Side-chain swaps in a minibinder for a Parcubacteria peptidase A2 domain protein

The target was a peptidase A2 domain-containing protein from the Parcubacteria group, possibly a single domain of it: MHGYFDAKDGRPKVSLKIKGRKGEKVISALFDTGSQLALSLPLIDLIEIGAEISGVEGVTYADRRTGAEYLFDVKVMLDGRERDVQANLIPDPSAEEAIIGTPLFDPYVVVIDFKNKSLGLLSEEEIAKLDRKKTPKEHEPPHEGRLFSKRGK

The starting design was a 78-residue minibinder: KKKYKKRLKYIKKLLEKLKENYDVDGVDEEIEKLDKLMEKYDNGDFDEDDEEFRRKIKMRYAKFIMFILIVINDKLKQ

Predicted starting complex, target first:
Amino acid sequence: MHGYFDAKDGRPKVSLKIKGRKGEKVISALFDTGSQLALSLPLIDLIEIGAEISGVEGVTYADRRTGAEYLFDVKVMLDGRERDVQANLIPDPSAEEAIIGTPLFDPYVVVIDFKNKSLGLLSEEEIAKLDRKKTPKEHEPPHEGRLFSKRGK
Amino acid sequence: KKKYKKRLKYIKKLLEKLKENYDVDGVDEEIEKLDKLMEKYDNGDFDEDDEEFRRKIKMRYAKFIMFILIVINDKLKQ
């Protein structure tokens, strides 16, 4: 699976398909290794797919103020498979950018090349192919693999 | 000026999609309120130097967003 760096802001992103009750769309999500939320979606994306709300959870912030987290049932097409995901509404109601977090990419070996501006998420199958290529013999050619560049084309 | 106009256009897009996808009442009334506010912008009726007017516009934007969230939340099982 292959991501990219956004030319406008220089940040790593992933294109994925989300599905709701009324439709589906392809979105671009910020690749955020610091998020423990599987998927955080802007309001426009949730409404456009007619996502069903699955819960509202109370949240206590560090300053002891309380708020609400809105949760939606969303299907995500990732690595050729559909996954059922509980997506969080992004608190900024005017936000237009989704965020993908660690629960959705923890099955992968992640390679981020900031120098060449590439993002690769290597599946178990892709890792197995690389292990066969790297372990055959001492006569293996010089290191030429750019894992993340092989999948974007 | 165009900052607030873009925000109102965004809200109208949200309200139209809400009507299409969630089968809820009251959305046409909110769209009408929004259209009246956008007409004021088209007629040049806003004063960027009027702090009270700017505050009212920001408050109206927040009220539209709150309406959308309430409508979506009412689809929860009660």
């Amino acid at each position: 699976m292959h991501g990219y760096f956004d030319a406008k802001d220089g940040r790593p992103k992933v294109s994925l398909k989300i599905k709701g009750r009324k439709g589906e769309k392809v979105i671009s999500a910020l690749f955020d290794t610091g998020s423990q939320l599987a998927l955080s979606l802007p309001l426009i994306d949730l409404i456009e797919i007619g996502a069903e709300i699955s819960g509202v959870e109370g949240v206590t912030y560090a300053d002891r103020r309380t708020g609400a987290e809105y949760l939606f049932d969303v299907k995500v097409m990732l690595d050729g498979r559909e996954r059922d995901v509980q997506a969080n509404l992004i608190p900024d109601p005017s936000a237009e950018e989704a965020i993908i977090g660690t629960p959705l990419f923890d099955p992968y070996v992640v390679v981020i090349d900031f120098k060449n501006k590439s993002l690769g998420l290597l599946s178990e199958e892709e890792i197995a192919k690389l292990d066969r290529k790297k372990t055959p013999k001492e006569h293996e050619p010089p290191h030429e693999g750019r894992l993340f560049s092989k999948r974007g084309k | 000026k165009k900052k607030y106009k873009k925000r109102l256009k965004y809200i109208k897009k949200l309200l139209e999609k809400l009507k299409e996808n969630y089968d809820v009442d009251g959305v046409d009334e909110e769209i009408e309120k929004l259209d009246k506010l956008m007409e004021k912008y088209d007629n040049g009726d806003f004063d960027e130097d009027d702090e009270e007017f700017r505050r009212k516009i920001k408050m109206r934007y927040a009220k539209f967003i709150m309406f959308i969230l309430i409508v979506i939340n009412d689809k929860l099982k009660q």

The site centered on a target helix carrying Leu43, Ile44, Leu46, Ile47 and Glu48. Around it lay strand residues Glu52, Ile53, Tyr70 and Phe72, and loops bearing Arg21, Lys22, Gly50, Ala51 and Pro93 through Glu96. The binder met this surface with its first helix, the following loop and its third helix. All structures and binding effects described here came from a prediction model, and none from an experiment.

Round 1 changed the binder's loop tyrosine 22 to glutamine and third-helix leucine 76 to valine, and predicted binding was reduced. The tyrosine had touched target Ile47 and Gly50 and hydrogen-bonded to the backbone of Leu46 and Ala51, while the leucine had lain along target Ile53 through Val56. The variant could not be placed reliably, and neither swap could be blamed alone.

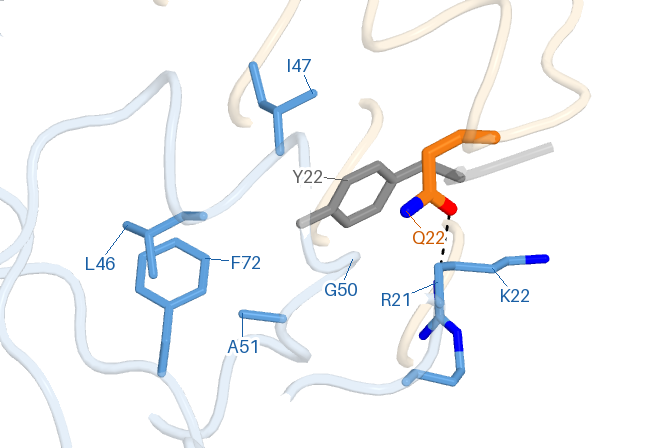
Tyrosine 22 to glutamine near target Leu46, Ile47, Gly50 and Ala51, with the old side chain gray, the new one orange and target residues blue. Throughout, dashed lines are the polar contacts of just the one model drawn; the description keeps to bonds found in a majority of the models.

In round 2, swapping lysine 19 to tyrosine in the binder's first helix lowered computed binding. The lysine had made no consistent contact with the target, and the variant's position was uncertain, so the contacts did not explain the loss.

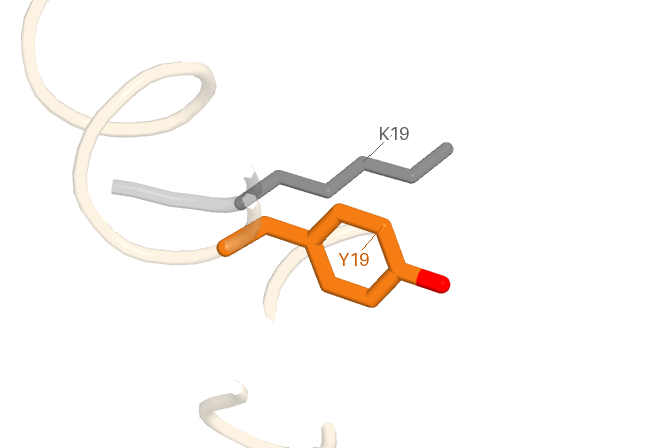
Lysine 19 to tyrosine, with no target residue near enough to draw.

Round 3 took first-helix leucine 14 to valine, which underperformed in silico. The leucine had rested against target Leu43 and Ile44, and the model found no dependable arrangement without it. Valine is also hydrophobic, but it is shorter and less suited to helices, so it may have failed to reach this patch.

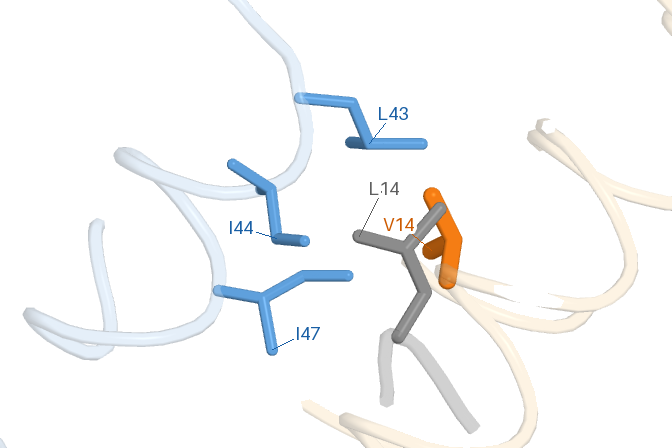
Leucine 14 to valine beside target Leu43, Ile44 and Ile47.

With lysine 17 to histidine in round 4, predicted affinity decreased. This first-helix lysine had stretched across target Ile47 and Glu48, and the variant gave no trustworthy complex. A flexible chain with a positive tip suits a hydrophobic residue beside an acid, and a short, mostly neutral ring was probably a poor substitute.

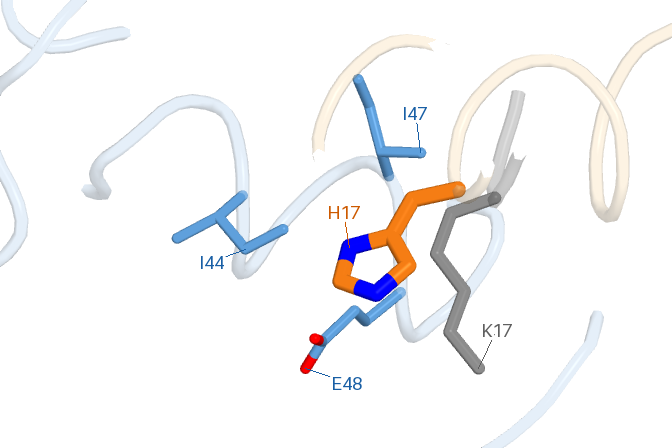
Lysine 17 to histidine near target Ile44, Ile47 and Glu48, with the variant overlaid on the earlier design's pose.

Round 5 swapped lysine 13 to tryptophan, one helical turn earlier, and was inferior by the score. The lysine had touched target Ile44 and formed a salt bridge with Glu48. The variant's placement was unresolved, but lost charge and added bulk were both plausible causes.

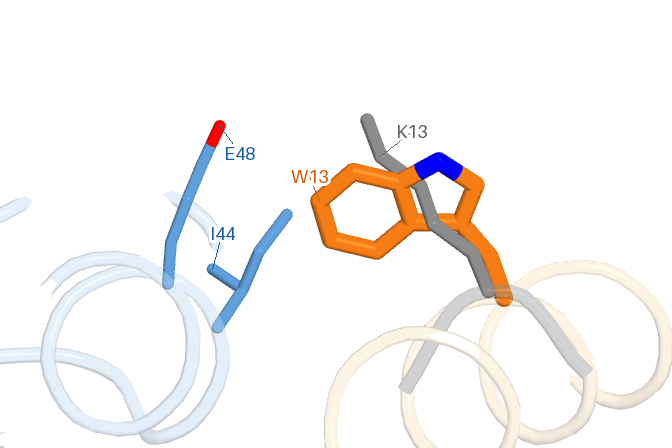
Lysine 13 to tryptophan beside target Ile44 and Glu48.

Round 6 changed leucine 76 to glutamine, and predicted binding improved. Where the leucine had lain along target Ile53 through Val56, the glutamine touched Glu52 and Ile53 and hydrogen-bonded to the Ile53 backbone. An exposed strand backbone offers polar partners that leucine's side chain cannot use, which may explain the gain. Binder Tyr61 also reached target Pro93, and binder Leu69 reached target Leu89. This became the best design so far.

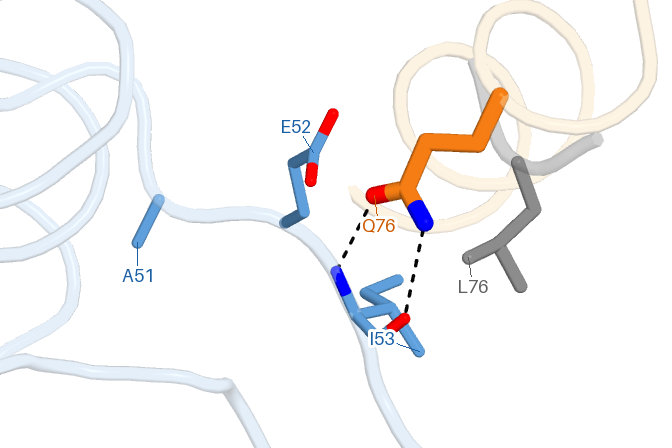
Leucine 76 to glutamine near target Ala51, Glu52 and Ile53, with the old binder overlaid on the new pose.

Computed binding went down in round 7, with third-helix isoleucine 65 to leucine. The isoleucine had sat against target Pro93, and the variant could not be positioned with confidence. Because the two residues differ in branching and not in size, the fit probably depended on shape.

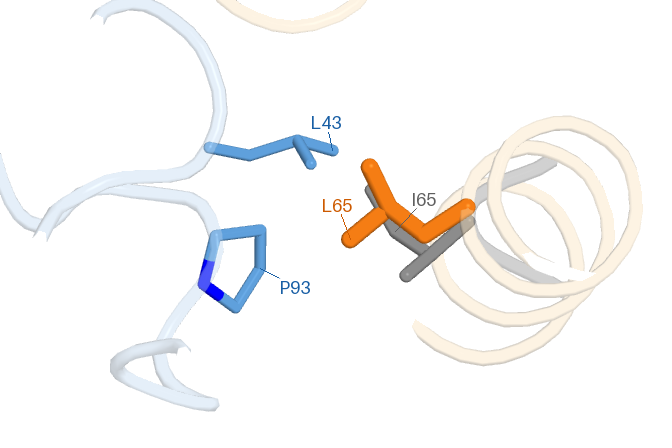
Isoleucine 65 to leucine beside target Leu43 and Pro93.

Round 8 trimmed third-helix leucine 69 to alanine and reduced predicted binding. The leucine had touched target Tyr70 and Leu89, whereas alanine kept only Tyr70. Farther away, binder Tyr10 and Lys13 left target Ile44, and binder Tyr22 lost its hydrogen bond to Leu46. The smaller side chain may have let the whole binder shift.

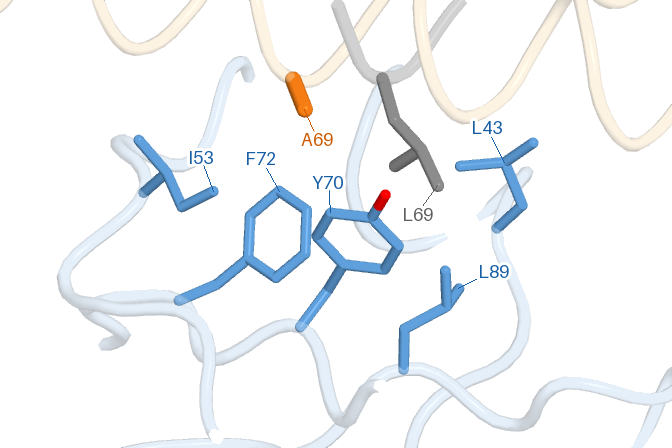
Leucine 69 to alanine among target Leu43, Ile53, Tyr70, Phe72 and Leu89.

In round 9, tyrosine 22 to lysine in the binder's loop made predicted affinity fall sharply. The tyrosine had covered target Ile47 and Gly50 and bonded to nearby backbone, and the variant had no reliable placement. Lysine lacks the flat ring, as did the earlier glutamine, and its charge may also have been repelled by target Arg21.

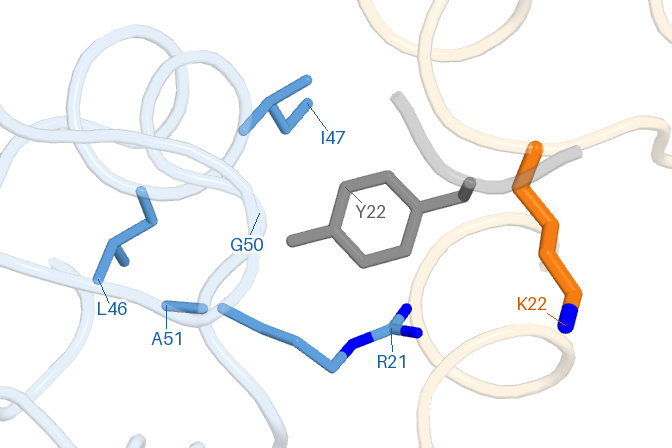
Tyrosine 22 to lysine near target Arg21, Leu46, Ile47, Gly50 and Ala51, with the variant overlaid on the earlier design's pose.

Round 10 changed third-helix lysine 75 to aspartate, and computed binding went up greatly. The lysine had made no lasting target contact, but the aspartate formed salt bridges with target Arg21 and Lys22. Reversing the charge probably turned repulsion into attraction.

The rest of the interface adjusted. Binder Tyr10 gained target Glu96, binder Lys17 gained Ile44, and binder Asn21 traded its packing against target Lys22 for a backbone hydrogen bond. Binder Lys13 left Ile44, and binder Tyr22 lost its bond to the Leu46 backbone. The aspartate was carried forward alongside Gln76.

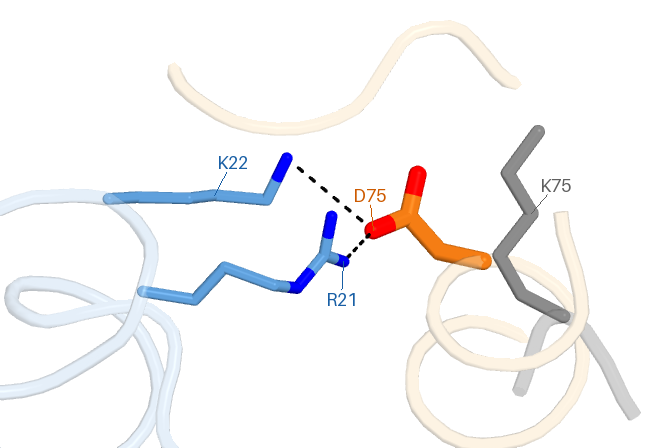
Lysine 75 to aspartate beside target Arg21 and Lys22.

Round 11 enlarged leucine 69 to tryptophan, which was far inferior by the score. The leucine had been touching target Tyr70, and the variant yielded no convincing complex. Together with the alanine result, this suggested room for a medium-sized side chain but not for a double ring.

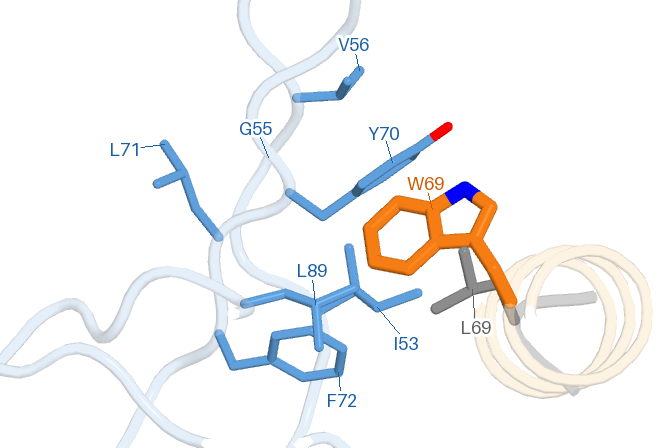
Leucine 69 to tryptophan near target Ile53, Val56, Tyr70, Phe72 and Leu89.

Round 12 paired tyrosine 22 to glutamine with aspartate 75 to tyrosine, and predicted binding was greatly reduced. Binder Tyr22 had by then been resting against target Lys22, and Asp75 had bridged to Arg21 and Lys22. The model could not settle the variant's position. Removing the acid was a likely cause, but the two effects could not be separated.

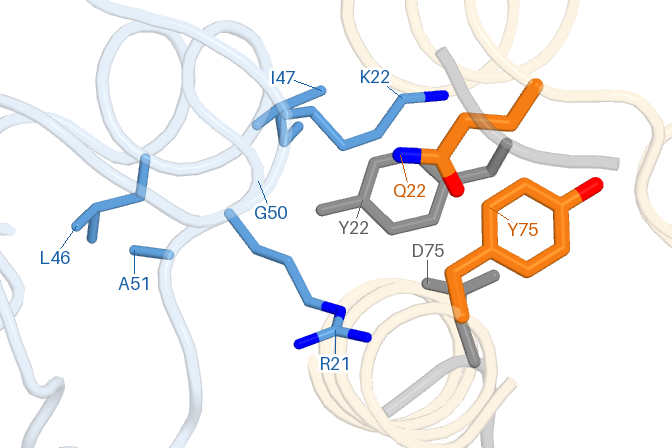
Tyrosine 22 to glutamine and aspartate 75 to tyrosine near target Arg21, Lys22, Leu46 and Ile47.

For first-helix tyrosine 10 to arginine in round 13, predicted binding was essentially unchanged. The tyrosine had touched target Ile44, Pro93, Ser94 and Glu96 and hydrogen-bonded to the Ala95 backbone. Arginine kept Ser94 and Glu96 and made a salt bridge to the latter. Binder Arg7 also paired with target Asp92, and binder Ile11 met Pro93. The new contacts apparently balanced the lost ones, and the best design so far kept its tyrosine.

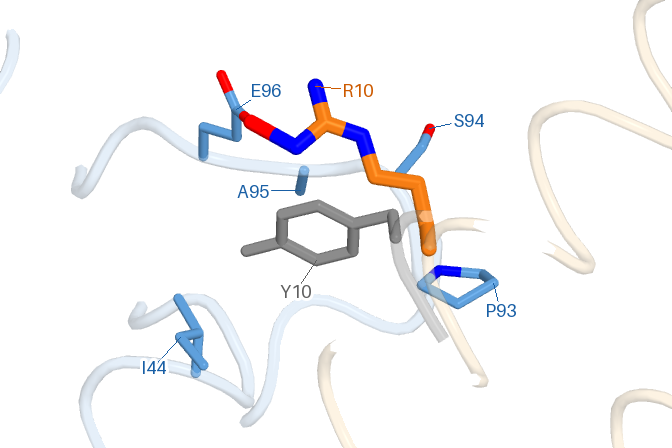
Tyrosine 10 to arginine beside target Ile44 and Pro93 through Glu96.

Round 14 swapped leucine 14 to asparagine, and computed binding dropped steeply. The leucine had nestled against target Leu43, Ile44 and Ile47, and the variant's arrangement was uncertain. An amide would find few hydrogen-bond partners among those side chains. Along with the valine result, this pointed to a need for both reach and hydrophobicity.

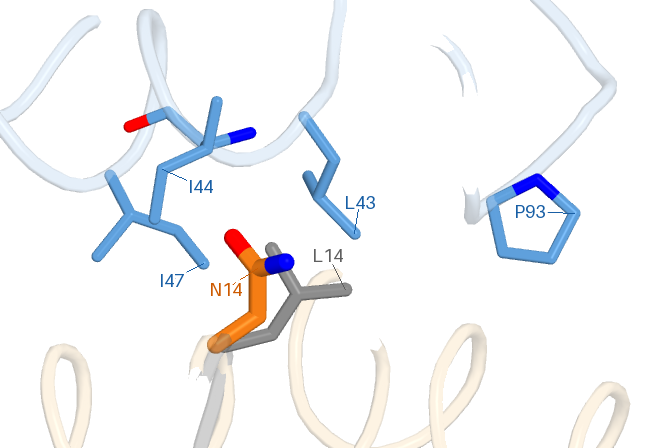
Leucine 14 to asparagine near target Leu43, Ile44, Ile47 and Pro93, with the variant overlaid on the earlier design's pose.

Round 15 shortened glutamine 76 to serine, which underperformed in silico. Serine kept the Glu52 contact and the hydrogen bond to the target's Ile53 backbone, but no longer lay against Ile53. Binder Asn73 took up contact with Ile53 and binder Asp75 gained a backbone hydrogen bond with Arg21, while binder Tyr10 left Ile44. Glutamine's advantage therefore seemed to involve length as well as polarity.

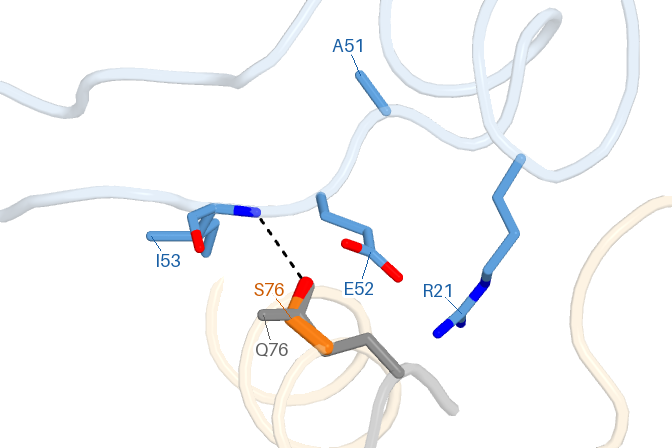
Glutamine 76 to serine near target Arg21, Ala51, Glu52 and Ile53.

In round 16, first-helix asparagine 21 to valine came with third-helix isoleucine 72 to methionine, and predicted affinity increased. The asparagine had made hydrogen bonds involving backbone atoms with target Lys22, Ile47 and Glu48, whereas valine simply leaned on Lys22 and Glu48. At position 72, contact moved from target Ile53 and Phe72 to Leu46 and Ile47, perhaps because flexible methionine could reach the helix. Binder Lys13 regained Ile44, and Gln76 reached target Arg21. Both swaps were kept, although neither could be credited alone.

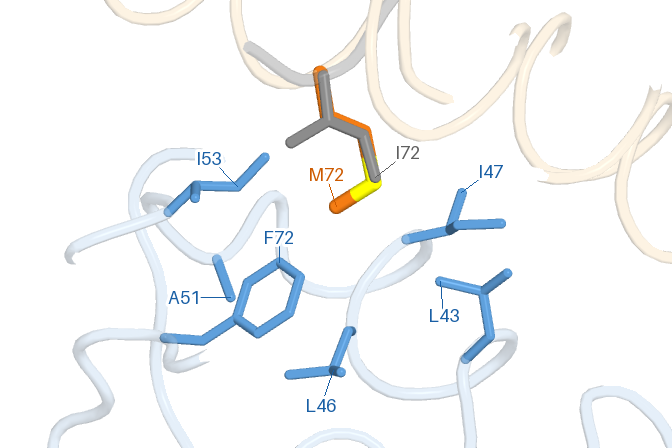
Isoleucine 72 to methionine among target Leu43, Leu46, Ile47, Ile53 and Phe72.

Round 17 combined leucine 14 to alanine with third-helix isoleucine 68 to tyrosine, and was much inferior by the score. Both original residues had touched target Leu43 and Ile47, and the leucine also Ile44. No credible complex emerged. Alanine may have left a gap and tyrosine may have crowded the patch, but their shares of the loss were unknown.

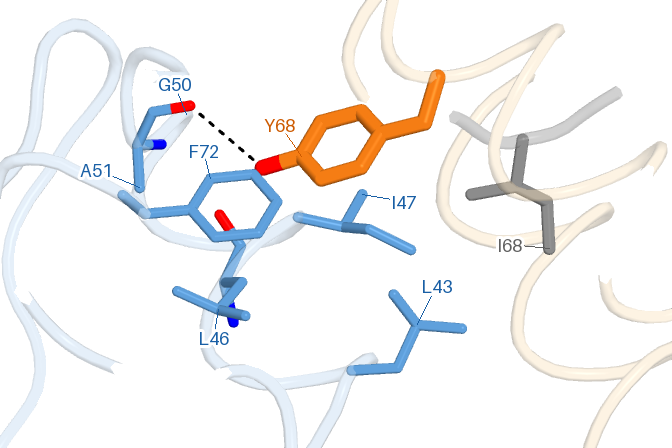
Isoleucine 68 to tyrosine near target Leu43, Leu46, Ile47 and Phe72.

The best design overall came from round 16 and carried asparagine 21 to valine, isoleucine 72 to methionine, lysine 75 to aspartate and leucine 76 to glutamine. It far outperformed the starting design in silico, and its interface was predicted with confidence.

Its sequence was: KKKYKKRLKYIKKLLEKLKEVYDVDGVDEEIEKLDKLMEKYDNGDFDEDDEEFRRKIKMRYAKFIMFILIVMNDDQKQ

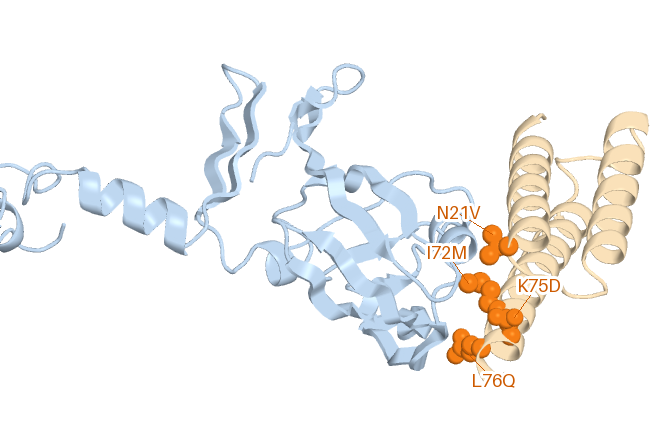
The whole final complex, with the target pale blue, the binder pale orange and side chains that differ from the start shown as orange spheres.

The predictions favored medium-sized hydrophobic side chains over the target's Leu43, Ile44, Leu46 and Ile47. Binder Leu14, Leu18, Ile65, Ile68 and Met72 covered this patch, with Leu69 against target Tyr70. At its margins they favored lysines at binder positions 13 and 17 near target Glu48, and tyrosine at 22 over Ile47 and Gly50. Binder position 75 was best served by an acid facing target Arg21 and Lys22, and 76 by a long polar side chain that could both touch Ile53 and bond to its backbone. Valine 21 and methionine 72 were supported only as a pair, while position 10 accepted tyrosine or arginine beside target Glu96.

The predictions argued against a shorter or polar residue at binder position 14, altered branching at 65, and much smaller or larger residues at 69. They also disfavored the rings tried at 13, 17 and 19, and a lysine at 22 or 75, close to the target's positively charged loop.